# Nanobody recognition of a mixed surface on SsrA-binding protein

The site examined here, on SsrA-binding protein from Gammaproteobacteria, placed aromatic and aliphatic side chains beside lysines and polar loops. A binder therefore had to cover greasy surface without depriving the neighbouring charges of water or a partner. All structures and binding outcomes below were predicted computationally, and none was measured.

Target sequence: MSQTKSSTIALNRRARHEFFIEERFEAGLSLLGWEVKSLRAGKCNLTDAYVLLKNNEAWVIGVHIQPLIAASTHVIADPTRTRKLLLRAREIDRLFGEVKQKGHTCIPLAMYWSGGRAKIEIALVKGKQLHDKRDAEKDRDWKREKARVMRNRG

Starting nanobody: DVQLVESGGGLVQAGGSLGLSCAASGTISRINAMGWYRQAPGKQREMVATSISGSSLSYADSAKGRFTISRDNAKNTVYLQMNSLKPEDTAVYYCNYEEYSRFSPQYDYWGQGTQVTVSS

Co-folded model of the target and the binder:
């Protein structure tokens, strides 16, 4: 599937192992100039990323975009800065209802080029039972989870 | 659990300045948002300024150019510098802390609020 120009920038392969995917959305990204250049060089990782919803806006956290050496000499480039997602108002309302009221989570599945712009596919997912924040933290601490690469299924 | 300790607030003349501070303590998530909201009597609570993980800043239109949010990640403390205050800035200002996880719902924590009163 990669014999021609690939539109894919990054995939979150771990997502299907950690979650049941219920609904997907395509979003734009609010990117800095250096980030666009880095994405064209394929320097992006989604593995630990997720979406947060705040103030009627959606943001993606933990997307790693590695700066190019020549991209910006005057700016401190944060490769994991939080980035705003560009979605329709109706989609924002849907995400807020499912995440804030019904306890779903939202994660990115893929980043790709479409119409010359970077796009990101995000999904409403169901987390596994017993995987709330406190349970996950206790389980991690108890099991010395820094040594457990299998937590990411990877 | 997270505890929020707010400081600042008070009475100030129009055109004056105030600084607010909010420190979060307890079990602090690596990824979180902290910020300031305000509520005037009879009105809905509205966002003033937020900082997501210390690098993504958002301001309400009414705050832009006059208010500056900053954050000390080492101390888990968020600051709001308010300049050129107007009587319409009079409100109770609340600190908000919101934590995020890939596996569980987002949780909000709120401070008790501090009154800011701007007199003419």
């Amino acid at each position: 599937m990669s014999q021609t120009k690939s539109s894919t920038i990054a995939l979150n392969r771990r997502a299907r192992h950690e979650f049941f995917i219920e609904e997907r959305f395509e979003a734009g990204l609010s990117l800095l100039g250096w980030e666009v250049k880095s994405l064209r060089a394929g320097k992006c990782n989604l593995t630990d990323a997720y979406v947060l919803l705040k103030n009627n806006e959606a943001w993606v956290i933990g997307v790693h975009i590695q700066p190019l050496i020549a991209a910006s000499t005057h700016v401190i480039a944060d490769p994991t800065r939080t980035r705003k997602l560009l979605l329709r108002a109706r989609e924002i309302d849907r995400l807020f209802g499912e995440v804030k009221q019904k306890g779903h989570t939202c994660i990115p599945l893929a980043m790709y080029w479409s119409g010359g712009r970077a796009k990101i596919e995000i999904a409403l997912v169901k987390g596994k039972q017993l995987h709330d924040k406190r349970d996950a933290e206790k389980d991690r601490d108890w099991k010395r989870e820094k040594a457990r690469v299998m937590r990411n299924r990877g | 659990d997270v505890q929020l300790v707010e400081s600042g607030g008070g009475l100030v003349q129009a055109g004056g300045s105030l600084g607010l501070s909010c420190a979060a303590s307890g079990t602090i998530s690596r990824i979180n948002a902290m910020g300031w909201y305000r509520q005037a009597p009879g009105k809905q609570r509205e966002m003033v300024a937020t900082s997501i993980s210390g690098s993504s800043l958002s301001y309400a239109d009414s705050a832009k150019g006059r208010f500056t949010i900053s954050r000390d990640n080492a101390k888990n403390t968020v600051y709001l510098q308010m300049n050129s205050l107007k009587p319409e800035d009079t409100a109770v200002y609340y600190c908000n802390y919101e934590e995020y996880s890939r596996f569980s719902p987002q949780y909000d924590y709120w401070g008790q609020g501090t009154q800011v009163t701007v007199s003419s």

Residues were numbered sequentially along each chain, without an antibody numbering scheme. All edits were made in the binder, and each mutant was compared with the baseline, the best design up to that point.

## 1. I52Y and E98K

Binder I52, in CDR2, lay against target L52, W59 and T82, while binder E98, in CDR3, formed salt bridges with target K54 and K100. Together, I52Y and E98K were predicted to worsen binding greatly. No reliable pose emerged. A lysine facing two lysines probably replaced attraction with repulsion, although the bulkier tyrosine may also have contributed.

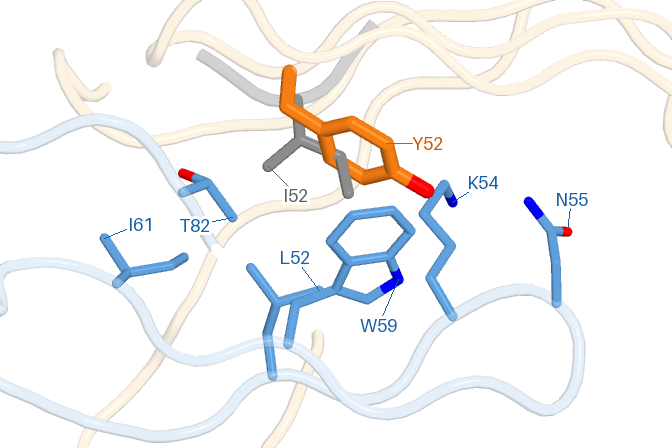
I52Y laid onto the earlier pose near target L52, W59 and T82, with the old side chain gray, the new one orange and target residues blue. Only one of the repeated predictions is pictured each time, with dashes for its possible hydrogen bonds; a bond that most other predictions lack is treated as absent in the text.

## 2. S104W and D108Y

In CDR3, binder S104 only grazed target T105, and binder D108 grazed target K100. Introducing S104W and D108Y brought a decline in predicted binding. The mutant could not be placed with confidence, so the cause remained uncertain; two large rings may have been hard to accommodate.

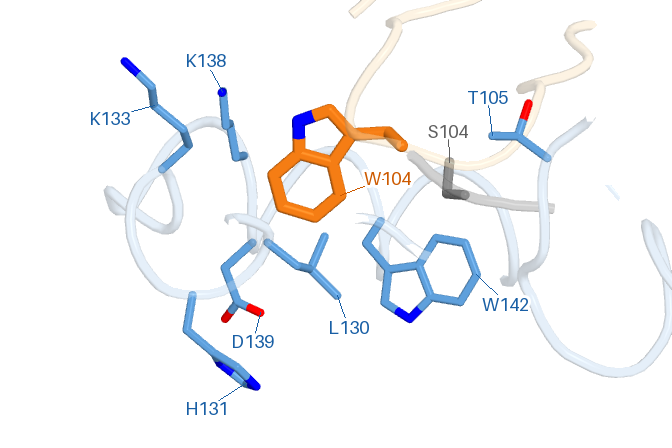
S104W with target T105, L130, H131 and W142.

## 3. S56Y and S104N

Binder S56, in CDR2, touched target W59 and T82 and hydrogen-bonded to the latter's backbone; binder S104 had little contact. Grafting S56Y and S104N onto the baseline improved its modelled grip. In a shifted pose, the tyrosine still lay on target W59 and T82 and bonded to target R81, while the asparagine reached the backbone of target H131. Either new hydrogen bond could have helped, and both edits were carried forward.

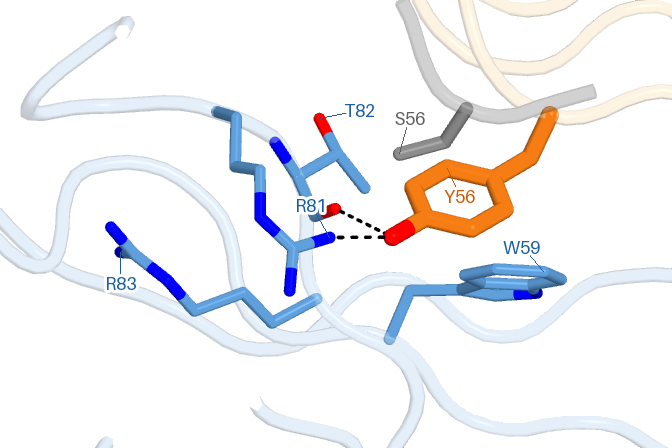
S56Y with target W59, R81 and T82.

## 4. N32R and F103H

Binder N32, in CDR1, had no lasting contact, whereas binder F103, in CDR3, rested on target E18, F19 and H131. The pair N32R and F103H was predicted to weaken binding severely. Without a trustworthy pose, the loss could not be explained or assigned to either edit.

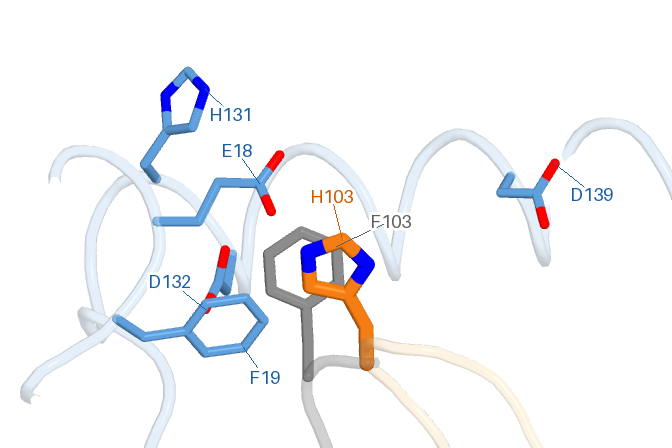
F103H with target E18, F19 and H131.

## 5. S53K and D108W

Binder S53, in CDR2, hydrogen-bonded to target T82, and binder D108 lay at the fringe of target K54 and K100. With S53K and D108W came a steep fall in computed binding. No dependable pose was found. Adding a positive charge and removing a negative one plausibly suited this lysine-bearing site poorly.

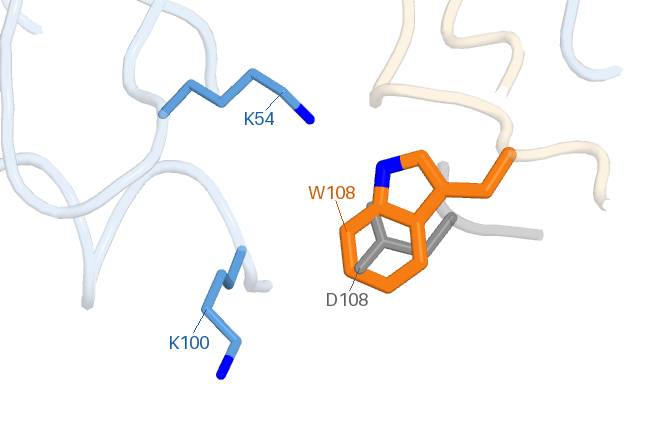
D108W with target K54 and K100.

## 6. E98D, F103H and Y107R

Within CDR3, binder E98 bridged target K54 and K100, binder F103 covered target E18, F19 and H131, and binder Y107 had no stable partner. Adding E98D, F103H and Y107R tightened the predicted grip, and all three entered the baseline.

The shorter acid kept only the bridge to target K54, which binder framework residue Y37 now packed against. The histidine stayed on target F19 and gained a hydrogen bond to target E137, a possible source of the benefit. The arginine lay against target R134 despite their like charges. F103H had also appeared in mutant 4, so its effect seemed to depend on the accompanying edits.

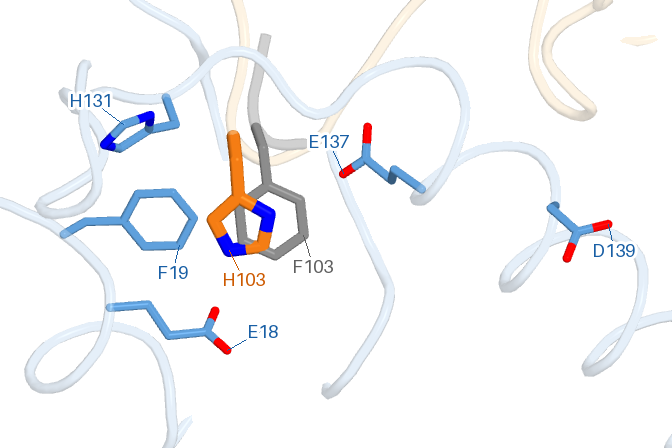
F103H with target E18, F19 and E137.

## 7. A33W and R107Y

Binder A33, in CDR1, sat against target K54, and binder R107 against target R134. Combined, A33W and R107Y were expected to impair binding heavily. The pose was unresolved, but tryptophan may have crowded the target lysine where a methyl group had fitted.

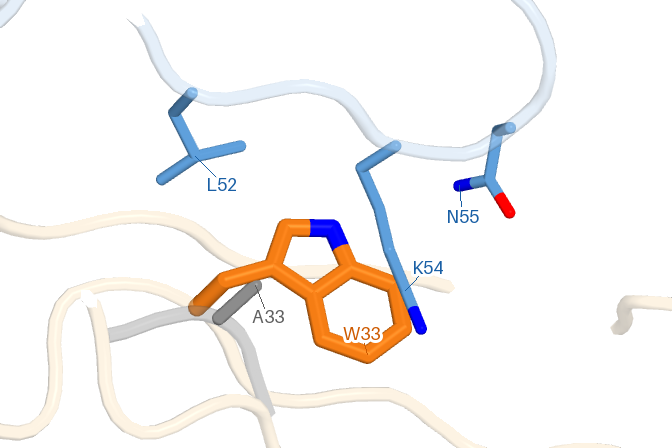
A33W laid onto the earlier pose near target L52, K54 and N55.

## 8. T27Q and S29D

Binder T27 and S29, in CDR1, both touched target K138, the threonine also bonding to it through its backbone. Introducing T27Q and S29D lowered predicted binding. The glutamine found no steady partner and the aspartate merely brushed target K146, so losing the hold on target K138 was a likely cost.

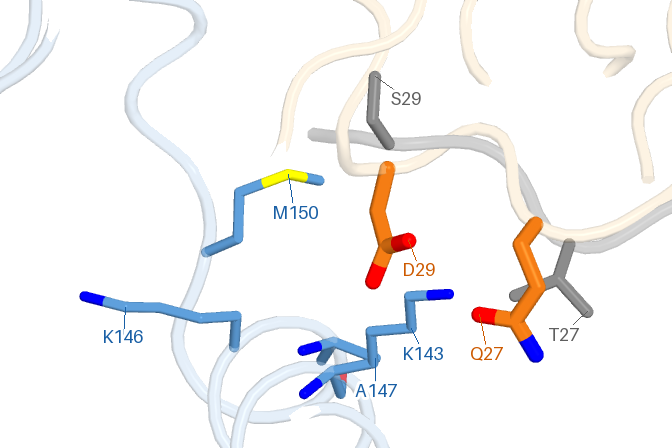
S29D and T27Q near target K143 and K146, with the old binder laid onto the new pose.

## 9. H103S and P105Y

In CDR3, binder H103 contacted target F19 and E137, while binder P105 touched target G103 and made a backbone hydrogen bond to target R134. Grafting on H103S and P105Y left the modelled grip about the same, and the baseline was retained.

The pose moved. The serine scarcely reached target L130, and the tyrosine spread over target F19, G103 and T105. That packing may have offset the lost contacts, including those of binder R102 with target D48 and T105.

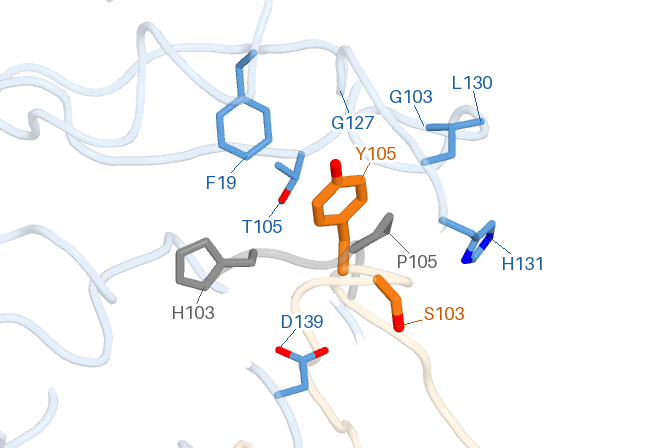
P105Y and H103S near target F19, G103 and T105, with the old binder laid onto the new pose.

## 10. Y100F and P105R

Binder Y100, in CDR3, lay on target Y50 and L52 and bonded to the backbone of target L53; binder P105 contacted target G103 and R134. Y100F with P105R was predicted to improve binding, and both edits were kept.

In the shifted pose, phenylalanine covered target Y50, V51 and L52, while arginine touched target G103 and formed a salt bridge with target D139. Binder R30 and N104 joined the packing on target Y50. These gains apparently outweighed the contacts that binder R102 lost with target E18, D48 and T105.

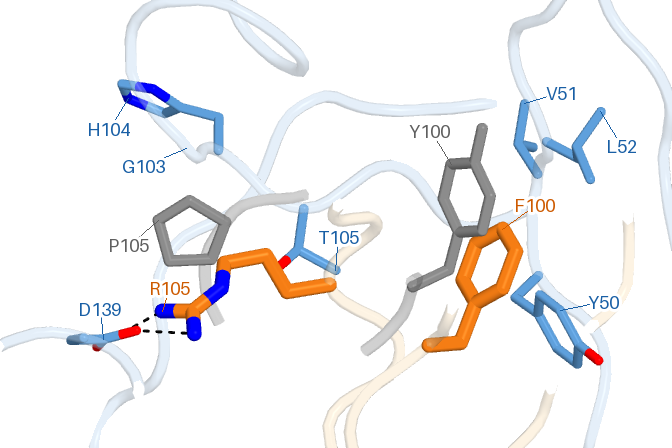
Y100F and P105R with target Y50, V51, L52, G103 and D139.

## 11. N32R, S55G and Y56S

Binder N32 now bonded to target Y50 and packed against it and target I61. In CDR2, binder S55 had no steady contact, while binder Y56 engaged target W59, R81 and T82. Introducing N32R, S55G and Y56S raised predicted binding, giving a new baseline.

Arginine, also tried in mutant 4, here preserved the bond to target Y50 and the contact with target I61. Binder positions 55 and 56 made little contact, but the backbones of binder S53 and G54 now bonded to target T82. The flexible glycine and smaller serine may have let the loop settle there.

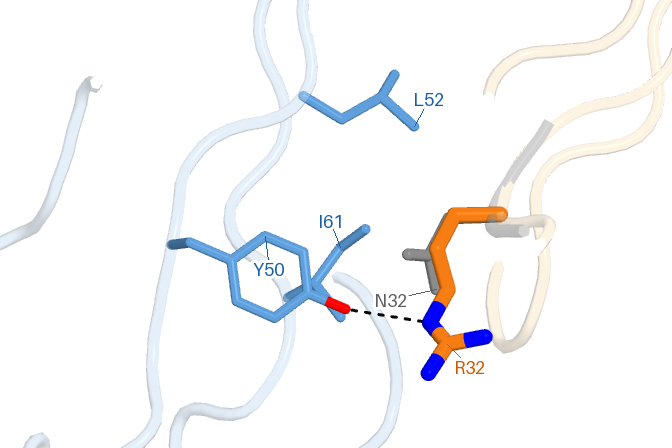
N32R with target Y50, L52 and I61.

## 12. N104S and R105P

Binder N104 rested on target Y50, and binder R105 packed against target G103 and bonded to its backbone. Restoring the original residues through N104S and R105P greatly loosened the computed grip.

The pose shifted, with the serine's backbone bonding to target T105. Proline still touched target G103 but could not donate a hydrogen bond. Binder D98 also lost a salt bridge to target K100 that it had by then acquired. New contacts from binder R102 to target E18 and T47 apparently did not compensate.

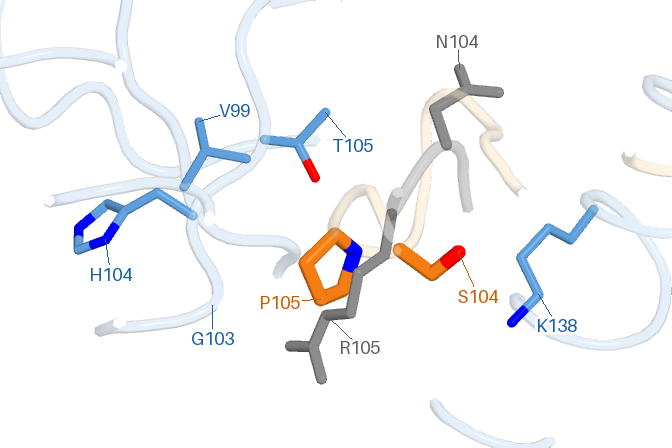
R105P and N104S near target G103 and T105, with the old binder laid onto the new pose.

## 13. R32L, D98N and F100L

Binder R32 contacted target Y50 and I61, binder D98 bridged target K54 and K100, and binder F100 covered target Y50, V51 and L52. The combination of R32L, D98N and F100L was predicted to worsen binding sharply.

In an altered pose, binder L32 packed on target Y50, L52 and I61 without a hydrogen bond, and binder L100 reached only target Y50. The neutral asparagine bonded to target K54 but gave up both salt bridges. Lost charge pairing and reduced coverage at binder position 100 were both plausible causes.

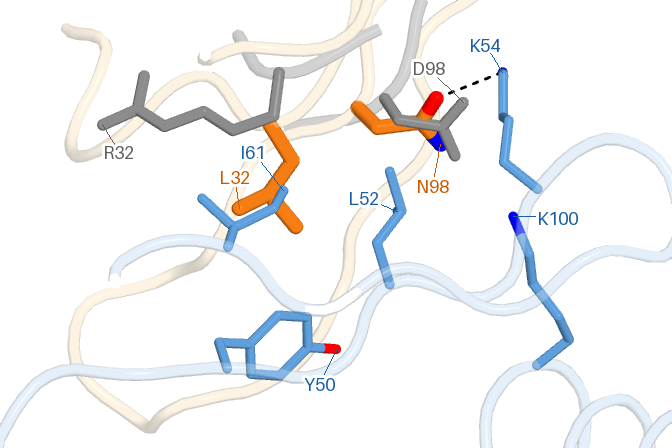
R32L and D98N with target Y50, K54, I61 and K100.

## 14. R32N, F100Y and R105P

Binder R32 and F100 both engaged target Y50, and binder R105 held target G103. Reverting them through R32N, F100Y and R105P produced a large drop in modelled binding.

The asparagine still bonded to target Y50, but the tyrosine lost target V51 and L52, and the proline kept only its packing. As in mutant 12, the pose moved, binder R102 returned to target E18, and binder D98 lost target K100. This recurrence pointed to the shared R105P edit, although it was never tested alone.

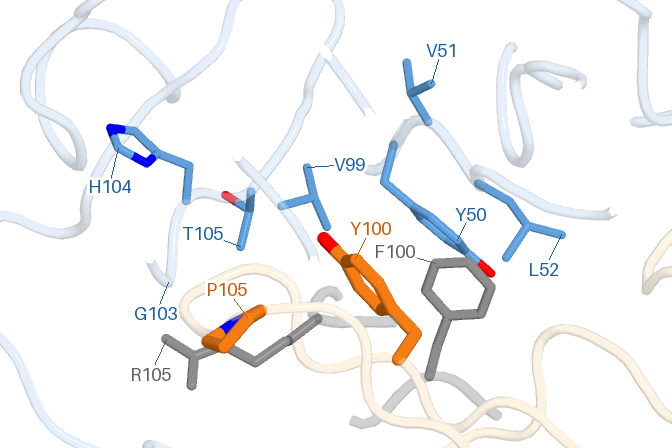
R105P and F100Y with target Y50, V51, L52 and G103.

## 15. R30K and I52L

Binder R30, in CDR1, made only glancing contact with target Y50, while binder I52 packed on target L52 and W59. Grafting R30K and I52L onto the baseline greatly weakened its predicted grip.

The lysine had no steady contact, and the leucine kept both packing partners and added target T82. The pose shifted and binder R32 lost its bond to target Y50, but the contacts did not fully explain so large a decline.

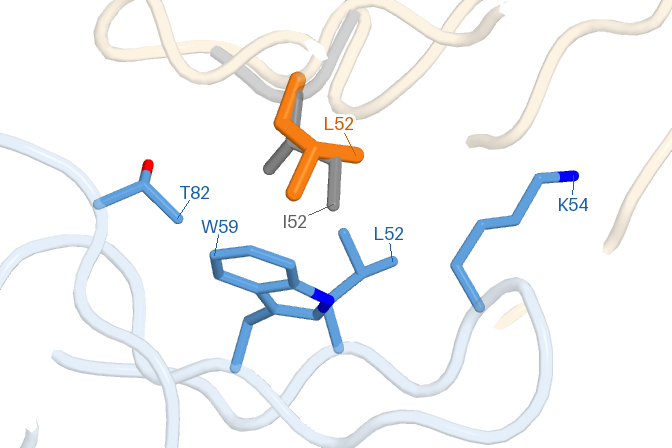
I52L near target L52, W59 and T82, with the old binder laid onto the new pose.

## What the predictions favored

Mutant 11 was the best design overall, with a confidently modelled interface and far better predicted binding than the start. It carried N32R, S55G, E98D, Y100F, F103H, S104N, P105R and Y107R, with serine restored at position 56.

Final nanobody: DVQLVESGGGLVQAGGSLGLSCAASGTISRIRAMGWYRQAPGKQREMVATSISGGSLSYADSAKGRFTISRDNAKNTVYLQMNSLKPEDTAVYYCNYDEFSRHNRQRDYWGQGTQVTVSS

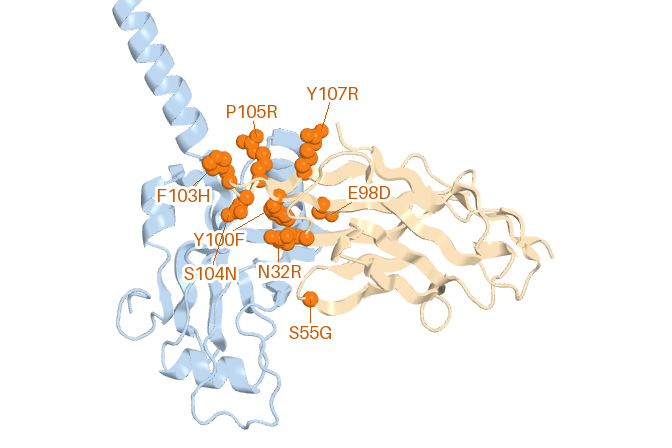
The final complex, with the target pale blue, the binder pale orange and side chains differing from the start shown as orange spheres.

Because edits always came in groups, the preferences at single positions remained inferences. The predictions favored nonpolar cover for target Y50, V51, L52 and W59, supplied by binder F100 and I52. Target K54 and K100 called for acids, here binder D98 and D108, with a small residue at binder position 33 and a hydrogen bond from binder N96.

Around this core, the target took hydrogen bonds: its Y50 from binder R32, its G103 backbone from binder R105, its L53 backbone from binder Q106, its N55 from binder Y37 and T50, and its T82 from the CDR2 backbone. The models disfavored combinations that removed the acid at binder position 98, put large rings at 33 or 108, replaced the isoleucine at 52, or returned proline to 105.